The nanobody in this study covers a patch of loops and helix ends on a thioredoxin domain-containing protein, around the tryptophan and paired cysteines typical of that family.

Target sequence: MSRIVELSAPQFARFVAKGSSVVLFSASWCKPCKEMKPVFVDLEAKLHALAVFGKIDIAVSPTIAQMYGIRTVPSLAVFHEGRLLKVFAGSKSVSALKKAIVTELEDAS

Starting nanobody: EVQLVESGGGVVQPGGSLRLSCAASGFTISSYVMYWYRQAAGIERELIAAIISDGSTYYVDSVKGRFTISRDNSENTMYLQMNSLRAEDTGLYYCARMGMYPGASVYFIEGFSWGQGTLVTVSS

A model of the two together, with the target as the first chain:
């Protein structure tokens, strides 16, 4: 069963505030976002020991995307202790994203 | 030139209904994500509903079951049916278009185009 949290705007700050988190910014109308869904599930399965995983729908929560300068969907954002470390835009492979995310989180620790 | 014109606001008693309209020109309404926002005095604009190109709809919890967003593509017009109105629904209602366009593996998001608003007053 997936541990991916579906975030609302009120929950967002609390979700990213402590530890490491990975957030997928997406929209239901977005075809590339649909392609990213299985990738994100696989990433969570591989990295759940290092970070909590959440997703946020920009159609419902566009102000959060603006706050962090997210100008595209799908976008995968990596946070540590409330601080945005990196944004990966577009659909990418599991292996490429896994390596990049691990690097960002190790550098932040 | 993109233009959005809201209408249909007015004064209504609690429990009553209103239907707002958003007439669009300069673009095809069904090709974009369209929104309704509202703004009470002294407060930031609040997202209340969205309709996307495939006709799917989304609502914030405070209006679910009471408000219905829809559109008529032949008239290039979006609607908000508001039922079971409450005093806290009072405010200026705006329609908005999300600026978006596709890229190779993403959609780019570029702000919003706004209407001028239509006033809804729910008198107690």
């Amino acid at each position: 069963m997936s541990r991916i949290v579906e975030l609302s705007a009120p929950q967002f700050a609390r979700f990213v505030a402590k530890g490491s988190s990975v957030v997928l910014f997406s929209a239901s109308w977005c075809k590339p976002c649909k392609e990213m869904k299985p990738v994100f599930v696989d990433l969570e399965a591989k990295l759940h020991a290092l970070a909590v995983f959440g997703k946020i729908d920009i159609a419902v929560s566009p102000t959060i995307a603006q706050m962090y300068g997210i100008r595209t969907v799908p976008s995968l954002a990596v946070f540590h202790e409330g601080r945005l470390l990196k944004v990966f835009a577009g659909s990418k492979s599991v292996s490429a994203l896994k390596k990049a995310i691990v690097t960002e989180l190790e550098d932040a620790s | 030139e993109v233009q959005l014109v809201e209408s249909g606001g007015g004064v209504v008693q609690p429990g009553g209904s209103l239907r707002l309209s958003c007439a669009a020109s300069g673009f095809t309404i069904s090709s974009y994500v369209m929104y309704w926002y509202r703004q009470a005095a002294g407060i930031e604009r609040e997202l209340i509903a969205a309709i996307i190109s495939d006709g799917s709809t989304y609502y914030v919890d405070s209006v679910k079951g009471r408000f219905t967003i829809s559109r008529d593509n032949s008239e290039n017009t979006m609607y908000l049916q508001m039922n079971s109105l409450r005093a806290e629904d009072t405010g200026l209602y705006y329609c908005a278009r999300m600026g978006m366009y596709p890229g190779a593996s993403v959609y780019f998001i570029e702000g919003f185009s706004w209407g001028q608003g239509t006033l809804v007053t729910v008198s107690s």

The patch includes target W29 to P32, I58 to P62, and the loop from I70 to P74. Numbering is sequential along each chain and follows no antibody scheme. Every structure and binding outcome here is computed, and none is measured.

## Round 1

Q: What does F108→R do in the binder's CDR3?

A: Predicted binding is improved, and this becomes the current lead. Phenylalanine rests on target T72, whereas arginine sits near the like-charged target R71, which hardly explains a gain. The benefit may lie elsewhere, as binder Y35 and Y37 gain hydrogen bonds to target W29 and the A59 backbone, respectively.

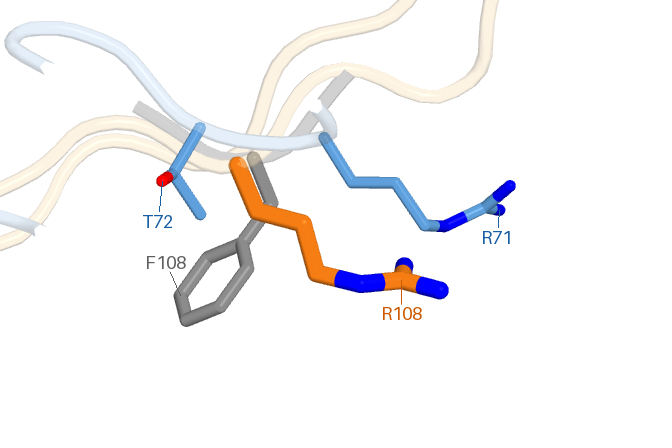
F108→R beside target R71 and T72, with the old side chain gray, the new one orange and target residues blue. The close-ups each come from a single predicted structure, whose polar contacts are dashed; only those that persist from model to model count as bonds in the text.

## Round 2

Q: How does I109→P, next door, fare?

A: It comes out far behind in the prediction. Isoleucine touches target W29, I58, R71 and V73, and its backbone hydrogen-bonds to that of R71. Proline has less reach and no backbone NH, which may be why no reliable complex emerges.

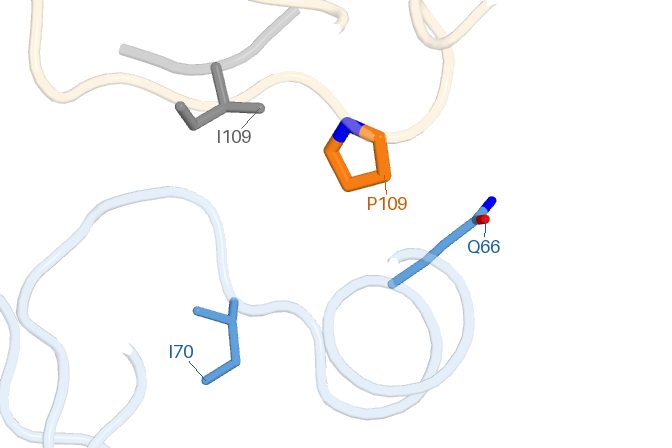
I109→P near target Q66 and I70, with the old binder superimposed on the new pose.

## Round 3

Q: What if CDR3 takes M98→F, A104→V and Y107→R together?

A: The predicted loss is large. In the current lead, M98 touches target W29 and I58, A104 grazes P32, and Y107 lies against W29, C30 and P32. The variant cannot be placed with confidence, and no single replacement can be blamed.

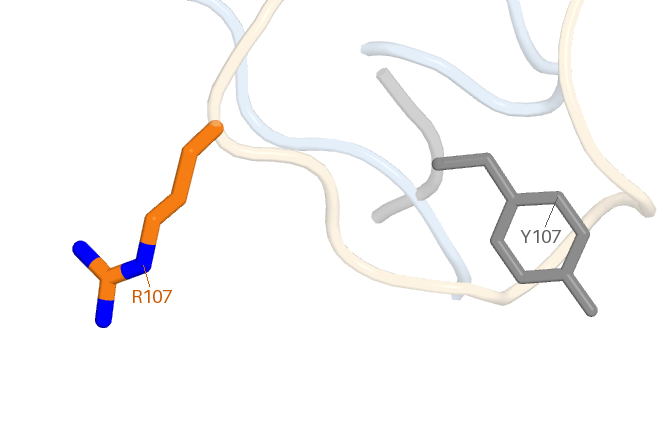
Y107→R, with the old binder superimposed on the new pose.

## Round 4

Q: And V33→I in CDR1, combined with Y107→T and I109→F?

A: Predicted affinity is much lower, and the pose is uncertain. Binder V33 normally meets target W29, while Y107 and I109 pair their backbones with target V73 and R71. Resizing all three side chains may upset that fit.

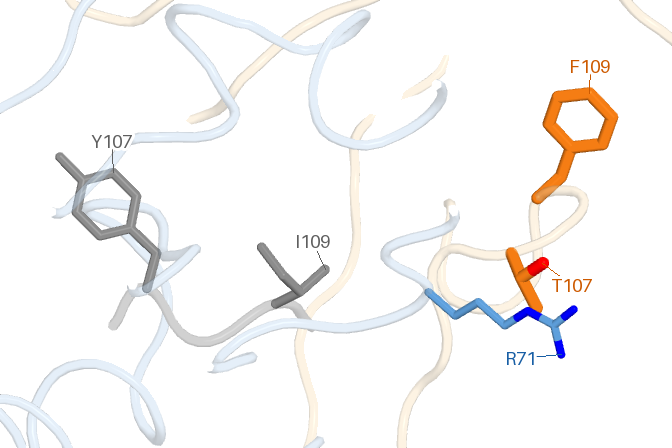
Y107→T and I109→F near target R71, with the old binder overlaid on the new pose.

## Round 5

Q: What follows from Y35→R in CDR1?

A: Predicted binding is sharply reduced. Tyrosine hydrogen-bonds to target W29 and leans on A59. A flexible, charged arginine probably suits these largely nonpolar neighbors poorly, though there is no dependable pose to inspect.

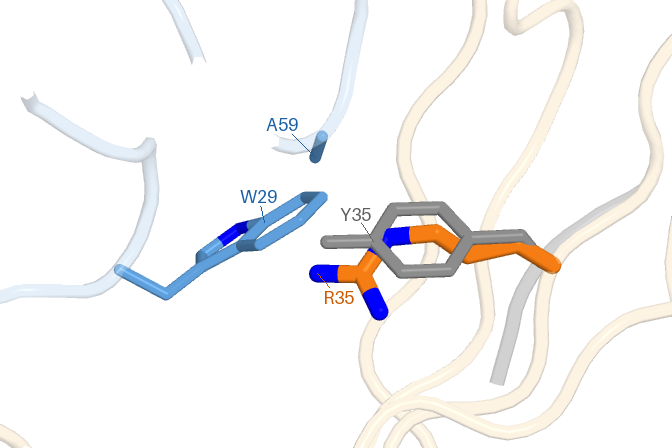
Y35→R with target W29 and A59.

## Round 6

Q: Where does M100→D leave the binder?

A: It comes out behind in the prediction. This CDR3 methionine lies against target W29, but aspartate finds no lasting partner. Binder S105 and V106 also lose contact with target S91 and G90, suggesting that the effect spreads along the loop.

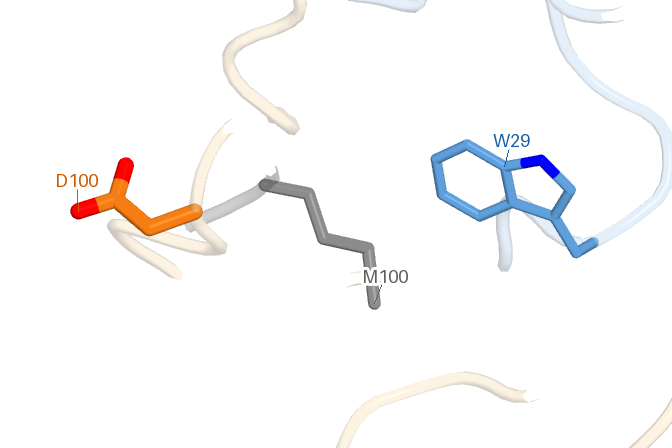
M100→D with target W29.

## Round 7

Q: What about a charge at another CDR3 position, I109→E?

A: The result is a large predicted loss, with no trustworthy pose. Isoleucine nestles against hydrophobic target I58 and V73, where burying a carboxylate would probably be costly.

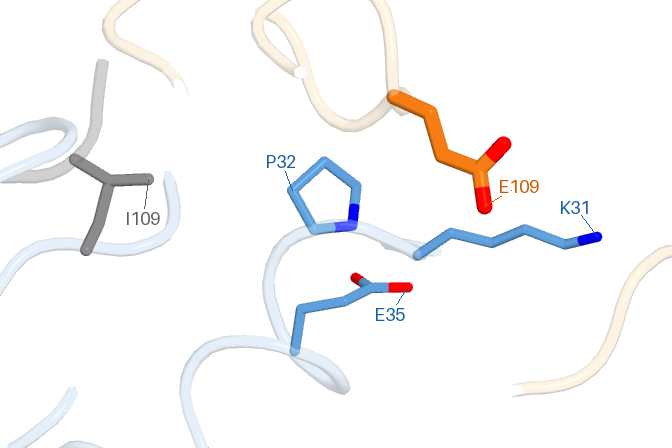
I109→E near target K31, P32 and E35, with the old binder overlaid on the new pose.

## Round 8

Q: How does I52→S in CDR2 compare?

A: It comes out ahead in the prediction and is carried forward. Both side chains touch target W29, but with serine, binder A50 and S56 reach it too, while Y35 loses its hydrogen bond there and M98 and Y107 lose touch with it. The smaller residue may let the tryptophan settle against CDR2. Binder Y37 also picks up target P62.

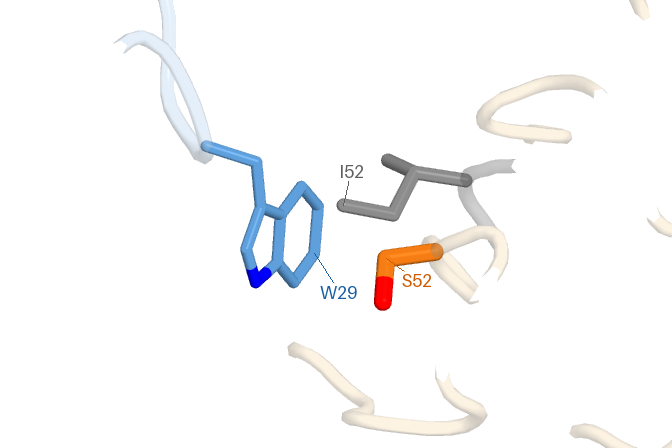
I52→S with target W29.

## Round 9

Q: What does V106→F bring to CDR3?

A: Predicted affinity is lower. Valine contacts target T72 and A89, while phenylalanine keeps T72 and trades A89 for G90. The ring may be too bulky here, although the contacts alone do not establish that.

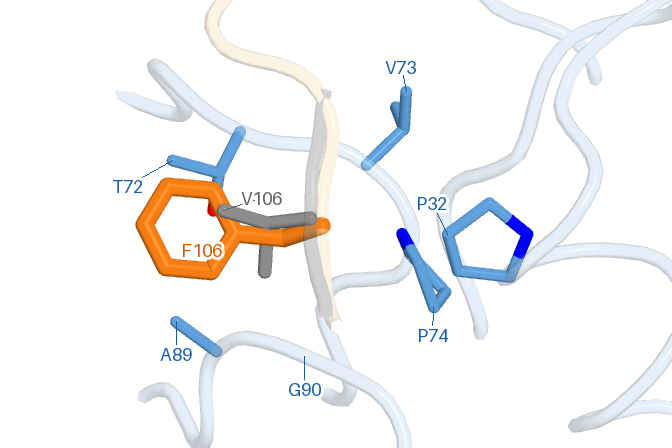
V106→F among target P32, T72, V73, P74, A89 and G90.

## Round 10

Q: How does the uncharged M100→N behave?

A: It falls far behind in the prediction. Methionine now rests on target A27, whereas asparagine meets W29. That tryptophan leaves binder A50, S52 and S56 and returns to Y35, M98 and Y107, so methionine may help sustain the arrangement from round 8.

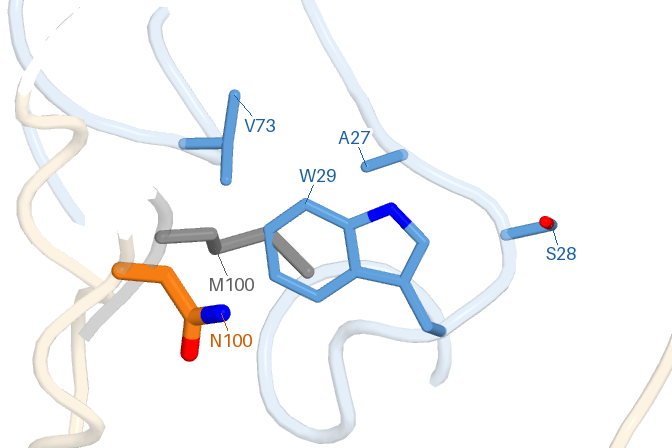
M100→N with target A27, S28, W29 and V73.

## Round 11

Q: What happens with V33→F in CDR1?

A: Predicted binding is reduced. Either residue touches target W29, so the larger ring adds no partner, and binder F112 loses target A59. The extra bulk may shift how the nanobody sits.

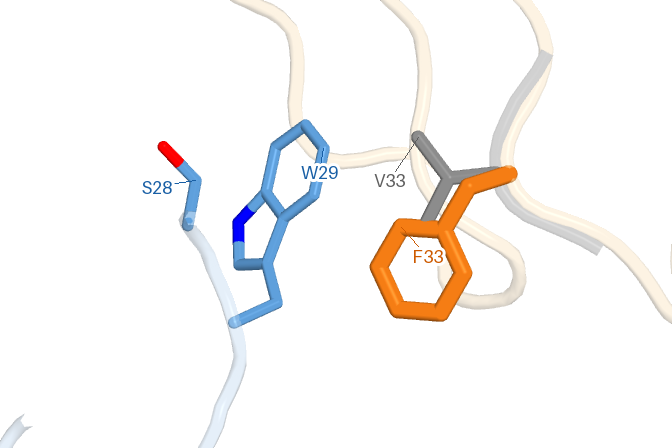
V33→F with target S28 and W29.

## Round 12

Q: What comes of S56→N in CDR2 with M98→L and V106→A in CDR3?

A: Together they give a predicted gain, and all three join the current lead. Binder N56 keeps the contact with target W29, and L98 keeps that with I58. A106 only brushes the target around T72 and G90, where valine presses on T72 and A89. A subtly better fit is plausible, but the credit cannot be divided.

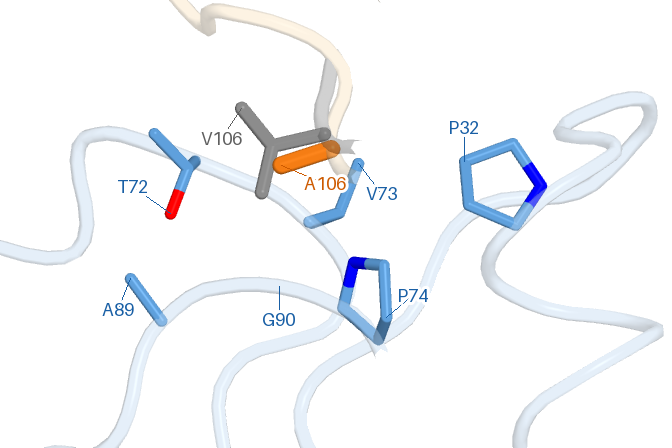
V106→A among target P32, T72, V73, P74, A89 and G90.

## Round 13

Q: How do N56→S, I109→F and F112→P fare as a set?

A: Predicted affinity is far lower. Binder F109 keeps the backbone hydrogen bond and additionally reaches target A65 and I70. However, P112 gives up target A59, binder S56 and A50 lose W29, and binder Y37 and W114 lose P62. These scattered losses may outweigh the added packing.

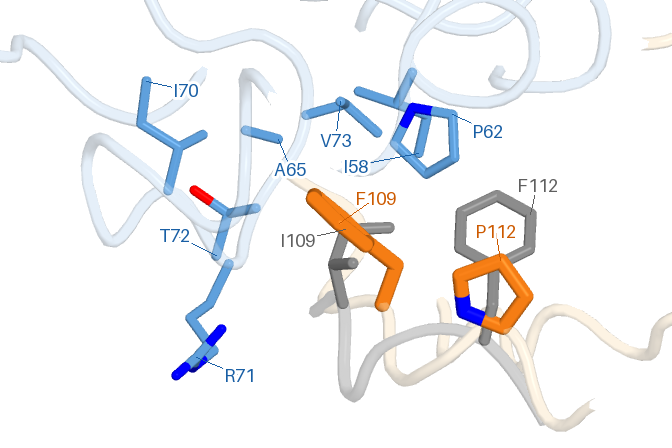
I109→F and F112→P with target I58, P62, A65 and I70 to V73.

## Round 14

Q: What is the effect of R108→W in CDR3?

A: It brings a predicted loss. Arginine only skims target R71 and T72, while tryptophan lies against both, and binder I109 gains target I70. The added contacts leave the outcome unexplained.

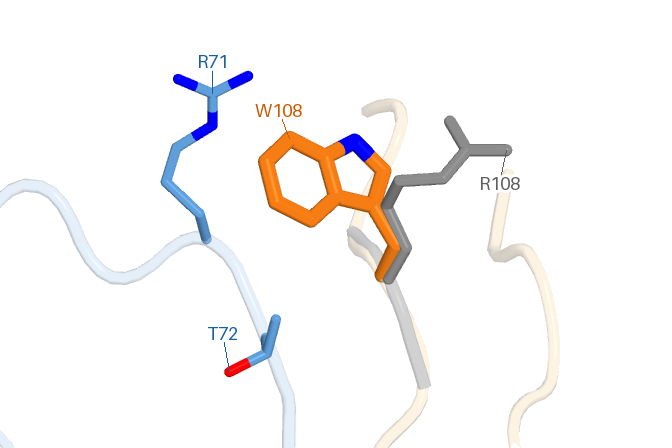
R108→W with target R71 and T72.

## Round 15

Q: And restoring the starting residue, R108→F?

A: This comes out behind in the prediction, consistent with round 1. Phenylalanine settles on target T72, but binder Y107 loses its hydrogen bond to the target K31 backbone. A lightly engaged position like 108 may suit a water-compatible side chain better than either aromatic.

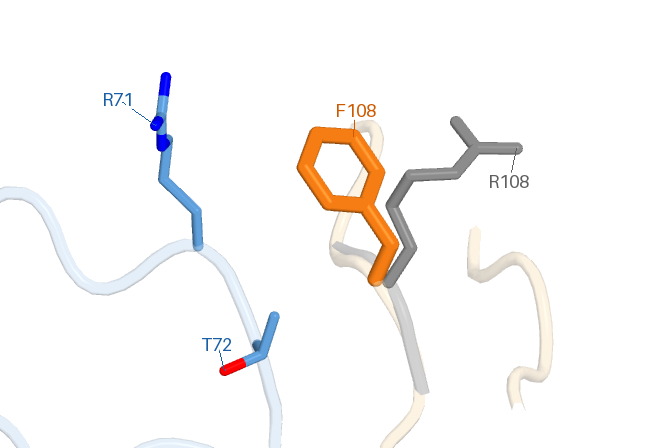
R108→F with target R71 and T72.

## Round 16

Q: Which way does S105→N in CDR3 go?

A: Predicted binding is essentially unchanged, so serine stays. Both residues pair with target S91 backbone to backbone, which may explain the tolerance. Asparagine brings another hydrogen bond with S91, while binder Y37 loses target P62.

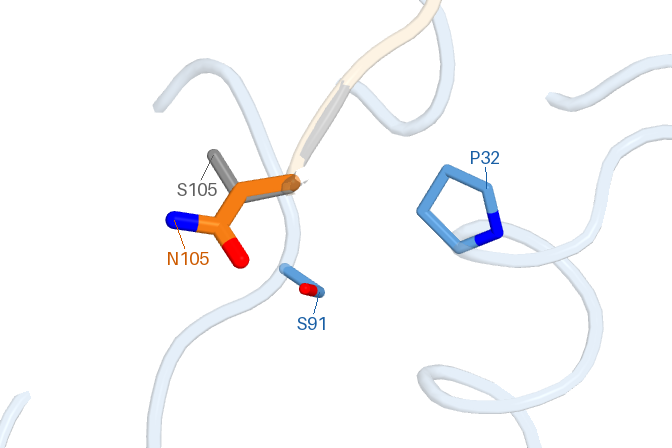
S105→N with target P32 and S91.

## Round 17

Q: What does F112→R do near the end of CDR3?

A: Predicted binding is greatly reduced, and no convincing complex forms. Phenylalanine covers target A59 and P62, a nonpolar surface that probably offers a charged group little in return for shedding water.

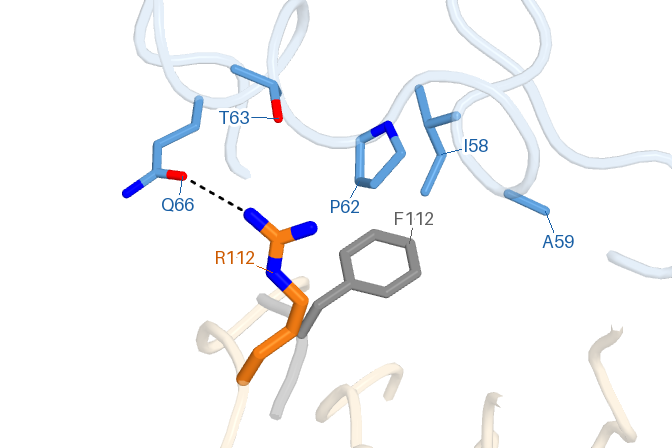
F112→R with target I58, A59, P62, T63 and Q66.

## Round 18

Q: What if S52→Y, M100→V and Y107→D arrive together?

A: They produce a large predicted loss. Binder Y52 adds a hydrogen bond to target S28, and position 100 moves from target A27 to W29. Binder D107 keeps its backbone bond to target V73 but loses C30 and K31, and binder A50, N56 and L98 lose their contacts. Bulk at 52 and charge at 107 are both plausible causes, though neither is tested alone.

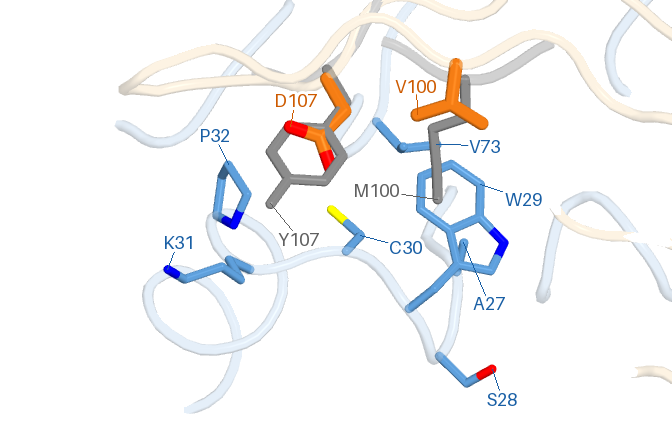
Y107→D and M100→V with target A27 to P32 and V73.

## What this target wants

The best design is the one from round 12, carrying I52→S, S56→N, M98→L, V106→A and F108→R. It comes out far ahead of the start in the prediction, and its interface is modelled with confidence.

Final nanobody: EVQLVESGGGVVQPGGSLRLSCAASGFTISSYVMYWYRQAAGIERELIAAISSDGNTYYVDSVKGRFTISRDNSENTMYLQMNSLRAEDTGLYYCARLGMYPGASAYRIEGFSWGQGTLVTVSS

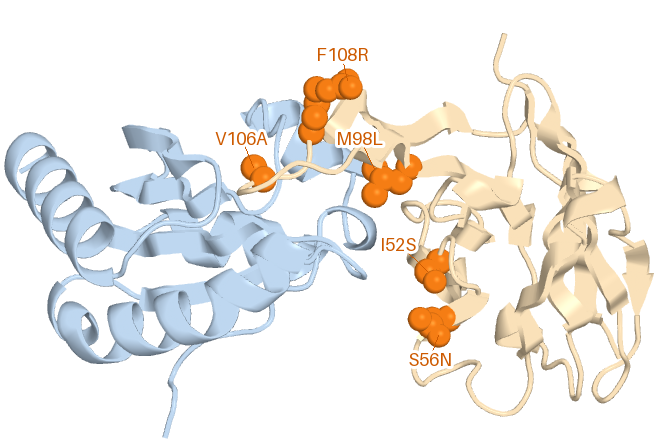
The whole final complex, with the target pale blue, the binder pale orange and side chains that differ from the start as orange spheres.

The predictions favor a CDR3 that pairs its backbone with the target's loops: binder S105 with S91, Y107 with V73, and I109 with R71. They favor nonpolar packing alongside, with isoleucine at 109 against target I58 and V73, phenylalanine at 112 over A59 and P62, and methionine at 100 by A27. Tyrosine is preferred to arginine at 35, against target A59. Binder Y107 covers target C30 and P32 and appears important, although it is only ever replaced in combination.

Around target W29, the predictions favor compact residues at binder 33 and 52, which share the tryptophan with A50, N56 and Y58. Arginine is preferred to phenylalanine or tryptophan at 108, and 105 accepts serine or asparagine. N56, L98 and A106 are supported only as a group.

The predictions disfavor the charged replacements tried at 35, 109 and 112, proline at 109, short polar residues at 100, and large rings at 33 or 106. On this surface, touching more of the target does not by itself raise predicted affinity.